# Designing a minibinder against a nucleoside phosphorylase domain-containing protein

The target was a nucleoside phosphorylase domain-containing protein from unclassified Deltaproteobacteria.

Target sequence: MKLAIQICSELEWRSTKSILEIKRDKLHRQPFEGYFKYQIGRQAGILYQSGTTKTRAAAACQFAVDTWYPDAIVNLGTCGGVSKNVKNLDIILAKRTIQYDVMQRFGNSSVRFIRGLKTNLDISWVDLSRVEGKIYIGTIASADQDPDDEHRGQLQGKKVVAADWESASIAKICELNKIKCLILRGITDIPKKQISLKQDIQHNDYRKNTPIIMRELFSITGQIEFR

Starting binder sequence: LRTDYKFSPAERANLFAAFRRIARRYNLDAEELAEVVDARAAELLEAARTDPEAGRAYVLLKRSFHWFVLIQEDEIPPKRR

Backbone model:
Amino acid sequence: MKLAIQICSELEWRSTKSILEIKRDKLHRQPFEGYFKYQIGRQAGILYQSGTTKTRAAAACQFAVDTWYPDAIVNLGTCGGVSKNVKNLDIILAKRTIQYDVMQRFGNSSVRFIRGLKTNLDISWVDLSRVEGKIYIGTIASADQDPDDEHRGQLQGKKVVAADWESASIAKICELNKIKCLILRGITDIPKKQISLKQDIQHNDYRKNTPIIMRELFSITGQIEFR
Amino acid sequence: LRTDYKFSPAERANLFAAFRRIARRYNLDAEELAEVVDARAAELLEAARTDPEAGRAYVLLKRSFHWFVLIQEDEIPPKRR
Repeated sequence: MKLAIQICSELEWRSTKSILEIKRDKLHRQPFEGYFKYQIGRQAGILYQSGTTKTRAAAACQFAVDTWYPDAIVNLGTCGGVSKNVKNLDIILAKRTIQYDVMQRFGNSSVRFIRGLKTNLDISWVDLSRVEGKIYIGTIASADQDPDDEHRGQLQGKKVVAADWESASIAKICELNKIKCLILRGITDIPKKQISLKQDIQHNDYRKNTPIIMRELFSITGQIEFR
Repeated sequence: LRTDYKFSPAERANLFAAFRRIARRYNLDAEELAEVVDARAAELLEAARTDPEAGRAYVLLKRSFHWFVLIQEDEIPPKRR
């Protein structure tokens, strides 16, 4: 099975290079911010950096599909906790993604448009039987912003376990191209009430936990049997 | 119309329950429910010309329905024959 691994953020990318002990300069091909050929366990393919935001992630994902003809896209990265049942360093496998930052303010309601903001992911091709540790399977919600308190209230009221910036765009591109998609992300932080501008505990957790999570995600990916 | 209204969890939950109840009572799918919501929203928007509470209700209704379809559409019962 030919995999393409998408890494979105700069910190996730730097952590990946360290974990895989990549010492050579990255290759350049727009719209990727960089890429390498990789081998992880029995899996070989490309590893590429998309950048953040839905636009960057979607462009890189579509380009990878069109130029490498992978059997699957695998996204490894970080996310923020939403469900009260998750904690820092928990690993989330997406069974569904939603976009929560798109809102029609005027005009008639469009159920078809809102349905287009959601993607169900078939994960039957992913065998987790050899993976050590707990993986939470659930919905990841994406936006080109961190959730505010109102977003969190809405998302917590319904089966959403985590939030990030890119999962929903990657999942949507894979859906449109009929490509297998695995989204596997680790919780770096749990949003706290009343965070002042001078006290950014969430950002410190993000910086500390990202390398730990990326190491775990690559370990898990090497243990997964892709069918 | 203001866009900075705040809504309580109870107000949102009440609208979600109403959406489910109306869909079940009248055997509506989500698209048919949207027509009911849009008709009520039109009434509220017209009233909002002179009534700030109608304006607030309009925004609450539209935002709540969007979120309902986004995260709770699967709780609408299948249509009965």

All structures and binding effects described here were computed, and none was measured.

## The third helix and its neighbors

The first candidate was V69G/E73K, in the binder's third helix. V69 lay against target V111 and I114 and hydrogen-bonded through its backbone to K118, while E73 formed salt bridges with target R115 and K118. The candidate ranked far lower than the start, and the model could not place it reliably. Glycine removes a nonpolar side chain and tends to loosen a helix, and lysine brings positive charge toward a basic patch, so either could have been responsible.

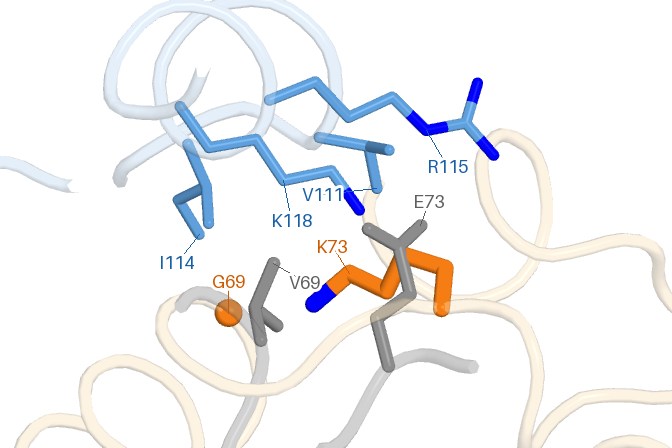
Binder substitutions E73K and V69G near target V111, I114, R115 and K118, with old side chains gray, new ones orange and target residues blue. These views use one predicted model apiece and draw its polar contacts as dashes; the discussion ignores those that don't recur across predictions.

L70Q changed a leucine nestled among target I98, Y100, I114, L117 and K118. This single substitution was predicted to impair binding severely, leaving no dependable binding mode. A polar amide probably could not make up for its lost water in such hydrophobic surroundings.

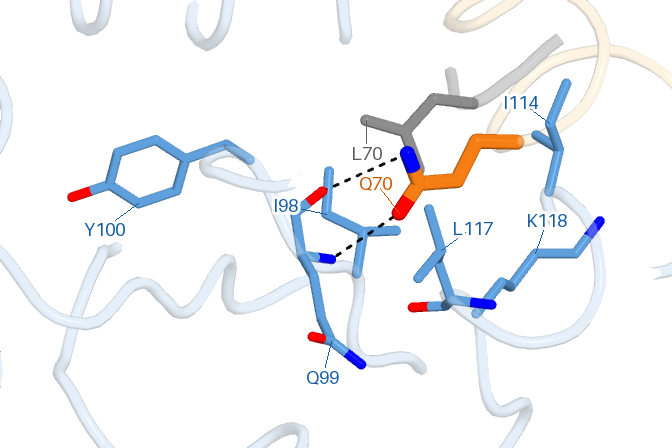
L70Q with target I98, Y100, I114, L117 and K118.

In R12T/I71L, the first-helix arginine had rested on target Q154 and the isoleucine on target K158. The pair ranked better and became the current lead. T12 only grazed Q154, but L71 reached both Q154 and K158, and binder W67 added a contact with target M103. Leucine may have suited the helix and this surface better, though the two effects were not separated.

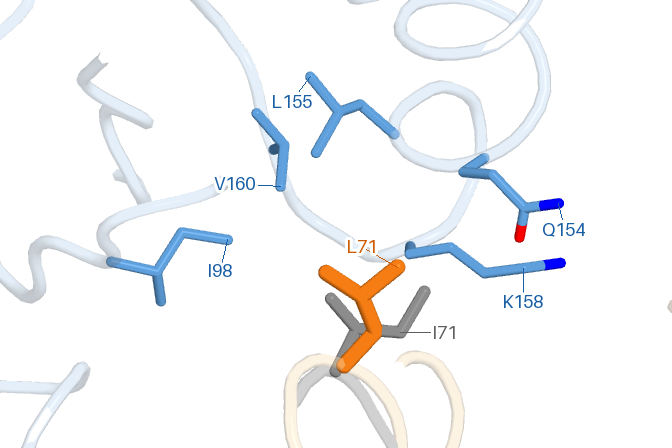
I71L beside target I98, Q154, L155 and K158.

## The second helix and the adjoining face of the third

D38Q/W67A altered a residue in each of these helices. D38 touched target N108 and hydrogen-bonded to the backbone and side chain of S109, while W67 spread across target Y100, M103, H151 and Q154. By the model, this candidate was less likely to bind than the current lead. Q38 kept only N108, and A67 made no lasting contact. Binder K62 and F65 also let go of target S109, although K62 found the backbone of R105. Losing either the aromatic surface or the hydrogen bonds could explain the decline.

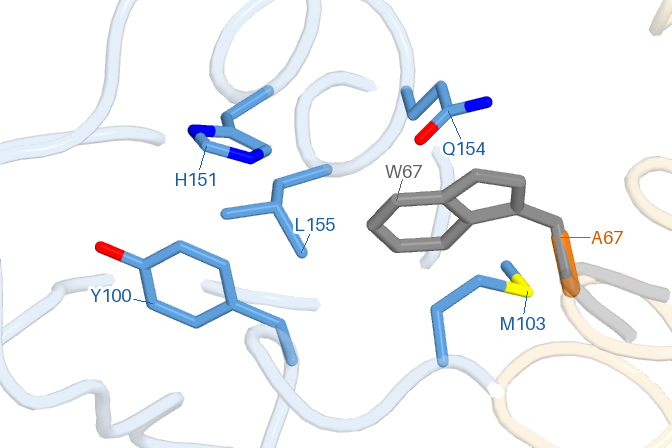
W67A with target Y100, M103, H151, Q154 and L155.

Next came A30V/E31W/E73V. Binder A30 and E31 both leaned on target V111; E31 also paired with target R115, and E73 with R115 and K118. The set was computed to be strongly unfavorable, and no trustworthy complex emerged. Removing both acidic partners of R115 was a plausible cause, as was the added bulk beside V111.

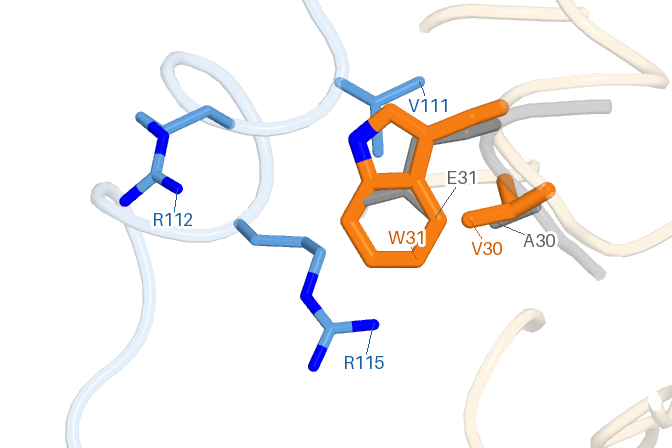
E31W and A30V near target V111, R112 and R115.

E31Q/W67G/L71R replaced the same glutamate beside target V111 and R115, the tryptophan covering target Y100, M103, H151 and Q154, and the leucine against target Q154 and K158. It ranked far worse, and its position on the target was uncertain. Any of several changes could have contributed: a neutralized charge, a missing ring, a glycine within a helix, or an arginine placed near K158.

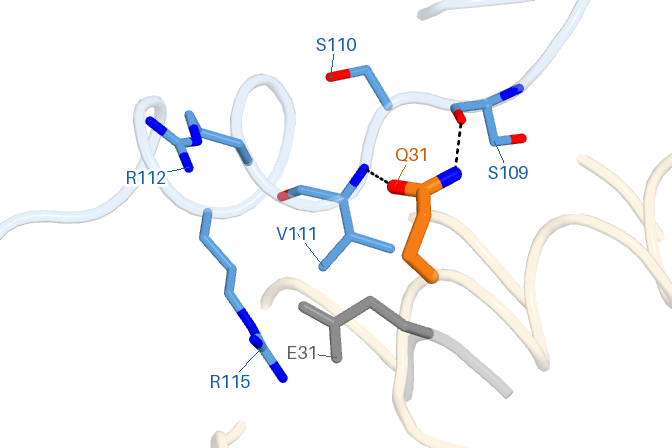
E31Q near target S109, V111, R112 and R115.

In V37S/D38S/D74E, binder V37 had only brushed target S109, D38 had hydrogen-bonded to it and touched N108, and D74 had no persistent partner. The model judged this candidate much less likely to bind and gave it no reliable placement. Serine may have been too short to stand in for D38, the best-connected of the three, but that substitution was not tested alone.

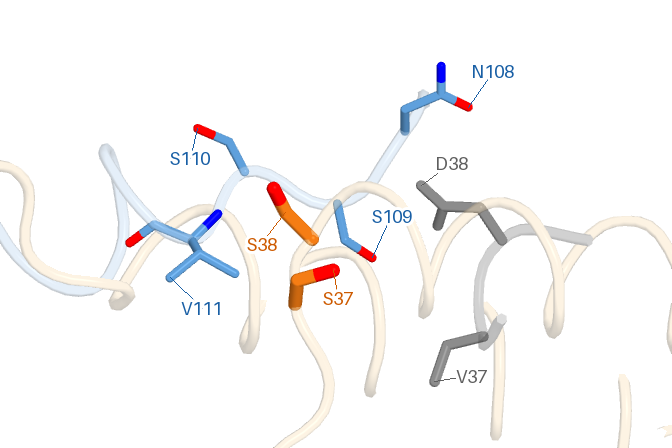
D38S and V37S, laid onto the earlier design's pose, with target N108, S109, S110 and V111.

## Along the third helix

L70M/L71Y/Q72M changed consecutive binder residues. L70 sat among target I98, I114, L117 and K118, with a backbone hydrogen bond to R96; L71 touched target Q154 and K158, and Q72 touched K158. A large loss of binding was predicted. Both methionines kept their predecessors' contacts, M70 added a backbone bond to K118, and Y71 lay against I98, L155 and K158. However, binder W67 lost target Y100 and H151, and E73 no longer lay against R115. The larger side chains may have shifted the helix at its other residues' expense.

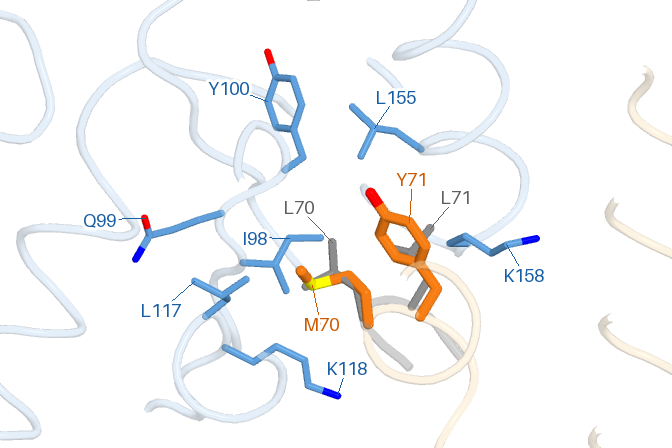
L70M and L71Y with target I98, Y100, L117, K118, L155 and K158.

K62R exchanged a lysine that hydrogen-bonded to the backbone of target G107 and to S109. The ranking was essentially unchanged, and the current lead kept its lysine. R62 held G107 but not S109, suggesting that either long, basic side chain could serve this loop.

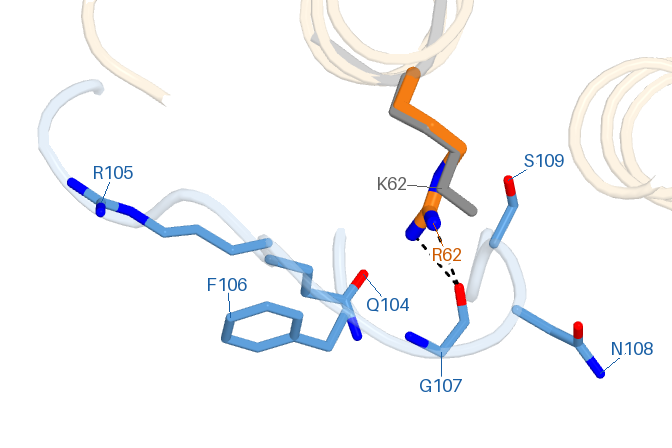
K62R beside the target loop from Q104 to S109.

L70A/E73Y removed the leucine lodged among target I98, I114, L117 and K118, together with the glutamate paired with R115 and K118. This candidate ranked far lower and could not be docked with confidence. Alanine would leave the hydrophobic site underfilled and tyrosine would leave the charges unmatched, and either might have sufficed.

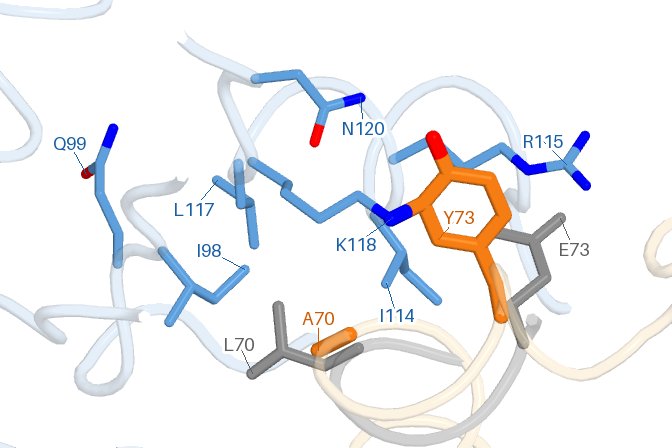
L70A and E73Y with target I98, I114, R115, L117 and K118.

## The surfaces around target K158 and S109

Q72N shortened a binder side chain that rested against target K158. It was predicted to improve binding and was carried forward into the current lead. N72 still touched K158, while binder F16 lost K158 and binder F65 lost target V111. These contacts did not explain the gain.

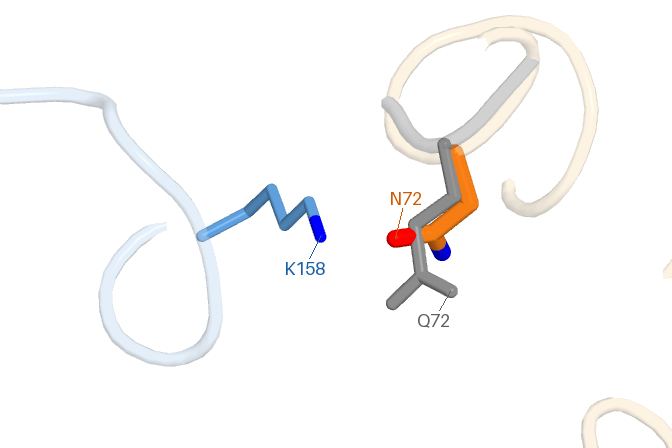
Q72N next to target K158.

In V37H/L71Y/E75M, binder V37 had no regular contact, L71 met target Q154 and K158, and E75 formed a salt bridge with K158. The combination was computed to be highly unfavorable. H37 gained a hydrogen bond to target S109, but M75 held nothing. Y71 again lay against I98, L155 and K158, and binder W67 again lost target Y100 and H151. That recurrence suggested that tyrosine disturbed the nearby tryptophan, although the missing salt bridge may also have mattered.

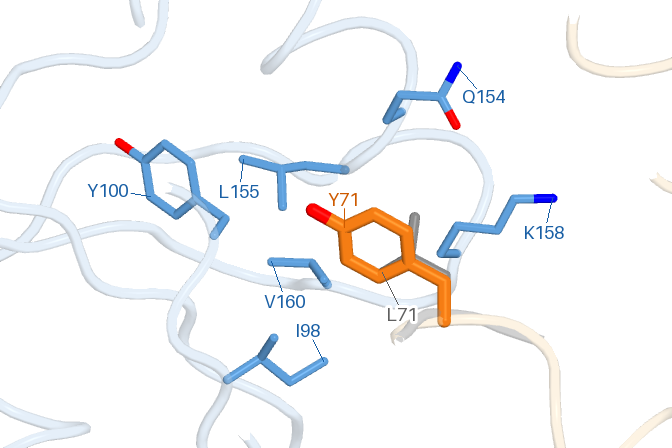
L71Y among target I98, Y100, Q154, L155 and K158.

A30L/D38N/N72K involved the binder's contacts with target V111, the N108–S109 loop and K158, respectively. It ranked about level with the current lead and was not kept. L30 still met V111, and N38 retained the loop contacts and the bond to the S109 backbone, though not the one to its side chain. K72 put like charge near K158, and binder K62 gained target F106. Each change may have been tolerated, or gains and losses may have cancelled.

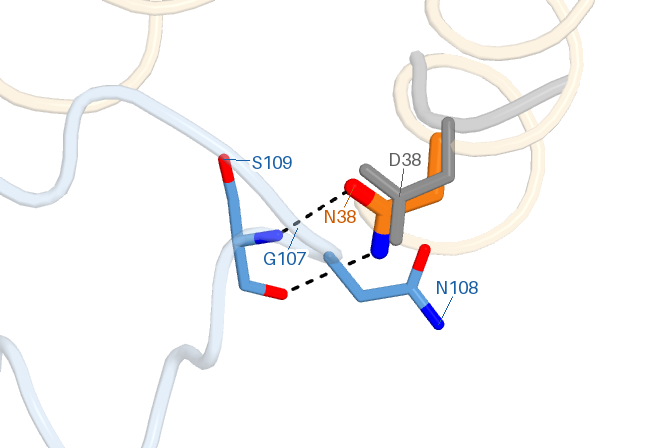
D38N with target G107, N108 and S109.

N72D put an acid in place of the asparagine touching target K158. The candidate ranked worse. D72 did form a salt bridge with K158, and binder F65 and V69 both picked up target V111, so the contacts alone did not account for the result. An exposed ion pair often yields little, and the acidic binder residues at 73 to 75 may have made another negative charge costly.

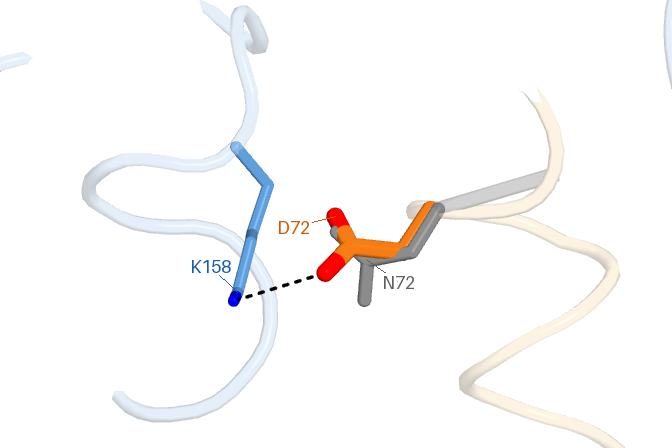
N72D next to target K158.

## The hydrophobic residues of the third helix

L1I/F65Q/L70M changed a terminal leucine that skimmed target F106, a phenylalanine against target S109, and the leucine among target I98, I114, L117 and K118. By the model, binding became far less likely. Neither I1 nor Q65 held the target, while M70 kept the leucine's neighbors and added a backbone bond to K118. Binder V69 gained V111 and L71 gained I98 and L155, but A30 and E31 slipped off V111, and D38 lost a hydrogen bond to S109. The binder may have tilted, drawing its second helix away.

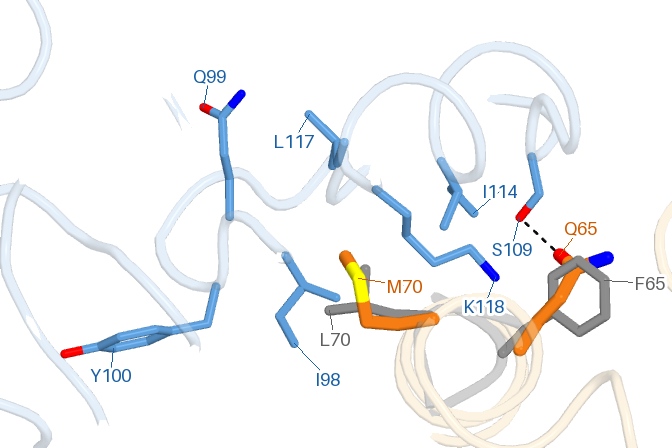
L70M and F65Q with target I98, Y100, S109, I114, L117 and K118.

W67L/L71V/N72G made three binder side chains smaller. W67 had covered target Y100, M103, H151, Q154 and L155; L71 had touched Q154 and K158, and N72 had touched K158. The candidate ranked much lower. L67 reached only Q154, V71 only K158, and G72 nothing consistently. New contacts from binder F16 to target K158, and from F65 and V69 to target V111, apparently could not make up for the uncovered surface.

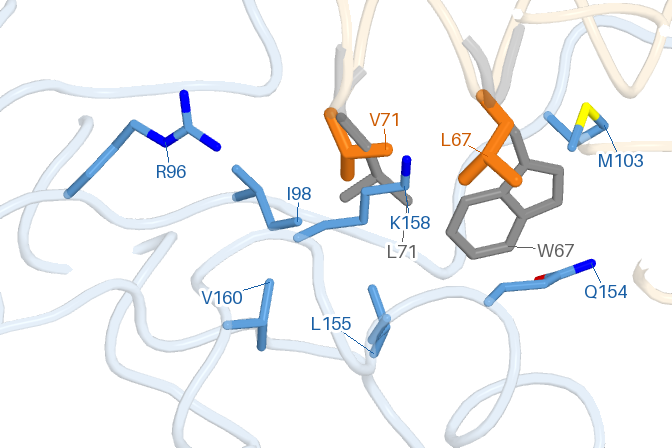
W67L and L71V with target I98, M103, Q154, L155 and K158.

L71I restored the starting residue in place of the leucine against target Q154 and K158. This reversal was computed to be unfavorable. I71 made only glancing contact with target I98, Q154 and L155. Branching next to the backbone probably fitted less well here, which suggested that leucine had contributed to the earlier gain from R12T/I71L.

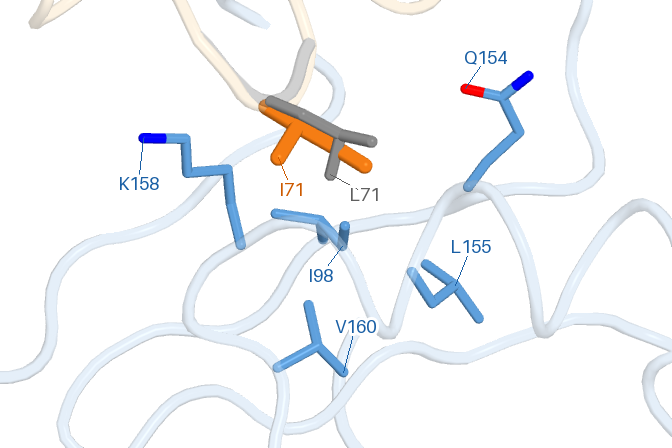
L71I with target I98, Q154, L155, K158 and V160.

## The edges of the interface

F7L/A10E/L45R changed residues in the binder's N-terminal loop, first helix and second helix, none of which had been in sustained contact with the target. The candidate ranked higher and became the current lead. The L7 backbone hydrogen-bonded to target E150, R45 lay against target F106, and E10 remained without a partner. Binder K6 gained a salt bridge to target D148 and a contact with E150, and W67 also hydrogen-bonded to E150. The N-terminal loop seemed to have settled against this acidic patch, though no one substitution could be credited.

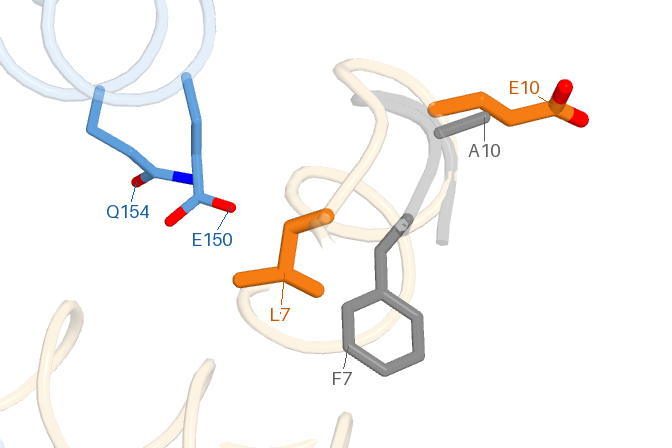
F7L and A10E near target E150 and Q154.

## The complex as a whole

That candidate was the best overall. It carried F7L/A10E/R12T/L45R/I71L/Q72N, ranked far higher than the start, and had a confidently predicted interface.

Final binder sequence: LRTDYKLSPEETANLFAAFRRIARRYNLDAEELAEVVDARAAELREAARTDPEAGRAYVLLKRSFHWFVLLNEDEIPPKRR

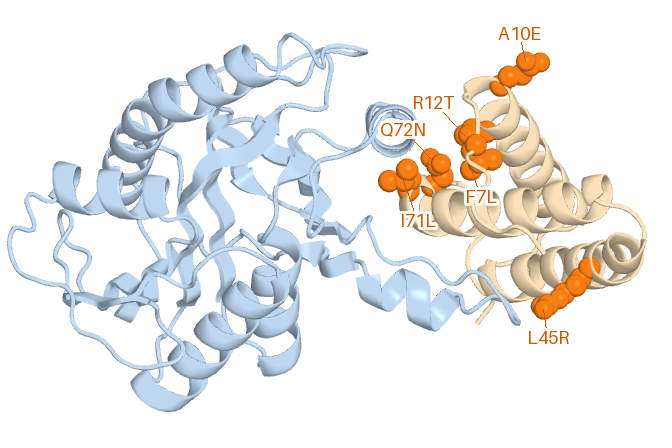
The final complex, with the target pale blue, the binder pale orange and side chains that differ from the start shown as orange spheres.

## What the target wants from a binder

The predictions favored a hydrophobic center on the binder's third helix. Leucine at 70 filled the site formed by target I98, I114, L117 and K118. Glutamine alone was very damaging there, and methionine and alanine appeared only in combinations that ranked far lower. Tryptophan at 67 spanned target Y100, M103, H151 and Q154, and every candidate with a smaller residue there ranked worse, always with other changes present. At 71, leucine was preferred to isoleucine, while tyrosine twice coincided with W67 losing contacts. Binder V69 and H66, never changed alone, completed this center against target I114.

Around it, the predictions favored keeping binder E31 and E73 opposite target R115, with E73 also reaching K118, although neither was tested singly. The target's G107–S109 loop suited hydrogen-bonding partners: aspartate or perhaps asparagine at binder 38, and lysine or arginine at 62. At 72, a small neutral amide outranked both glutamine and aspartate. At the edges, the best design engaged target D148 and E150 through binder K6, L7 and R63, and target F106 through binder L1, T3, R45 and Y58.

The changes to avoid, by these predictions, were making the center polar or smaller, crowding the tryptophan, and stripping the acids from the basic patch. A new salt bridge or hydrogen bond was not in itself a sign of better predicted binding.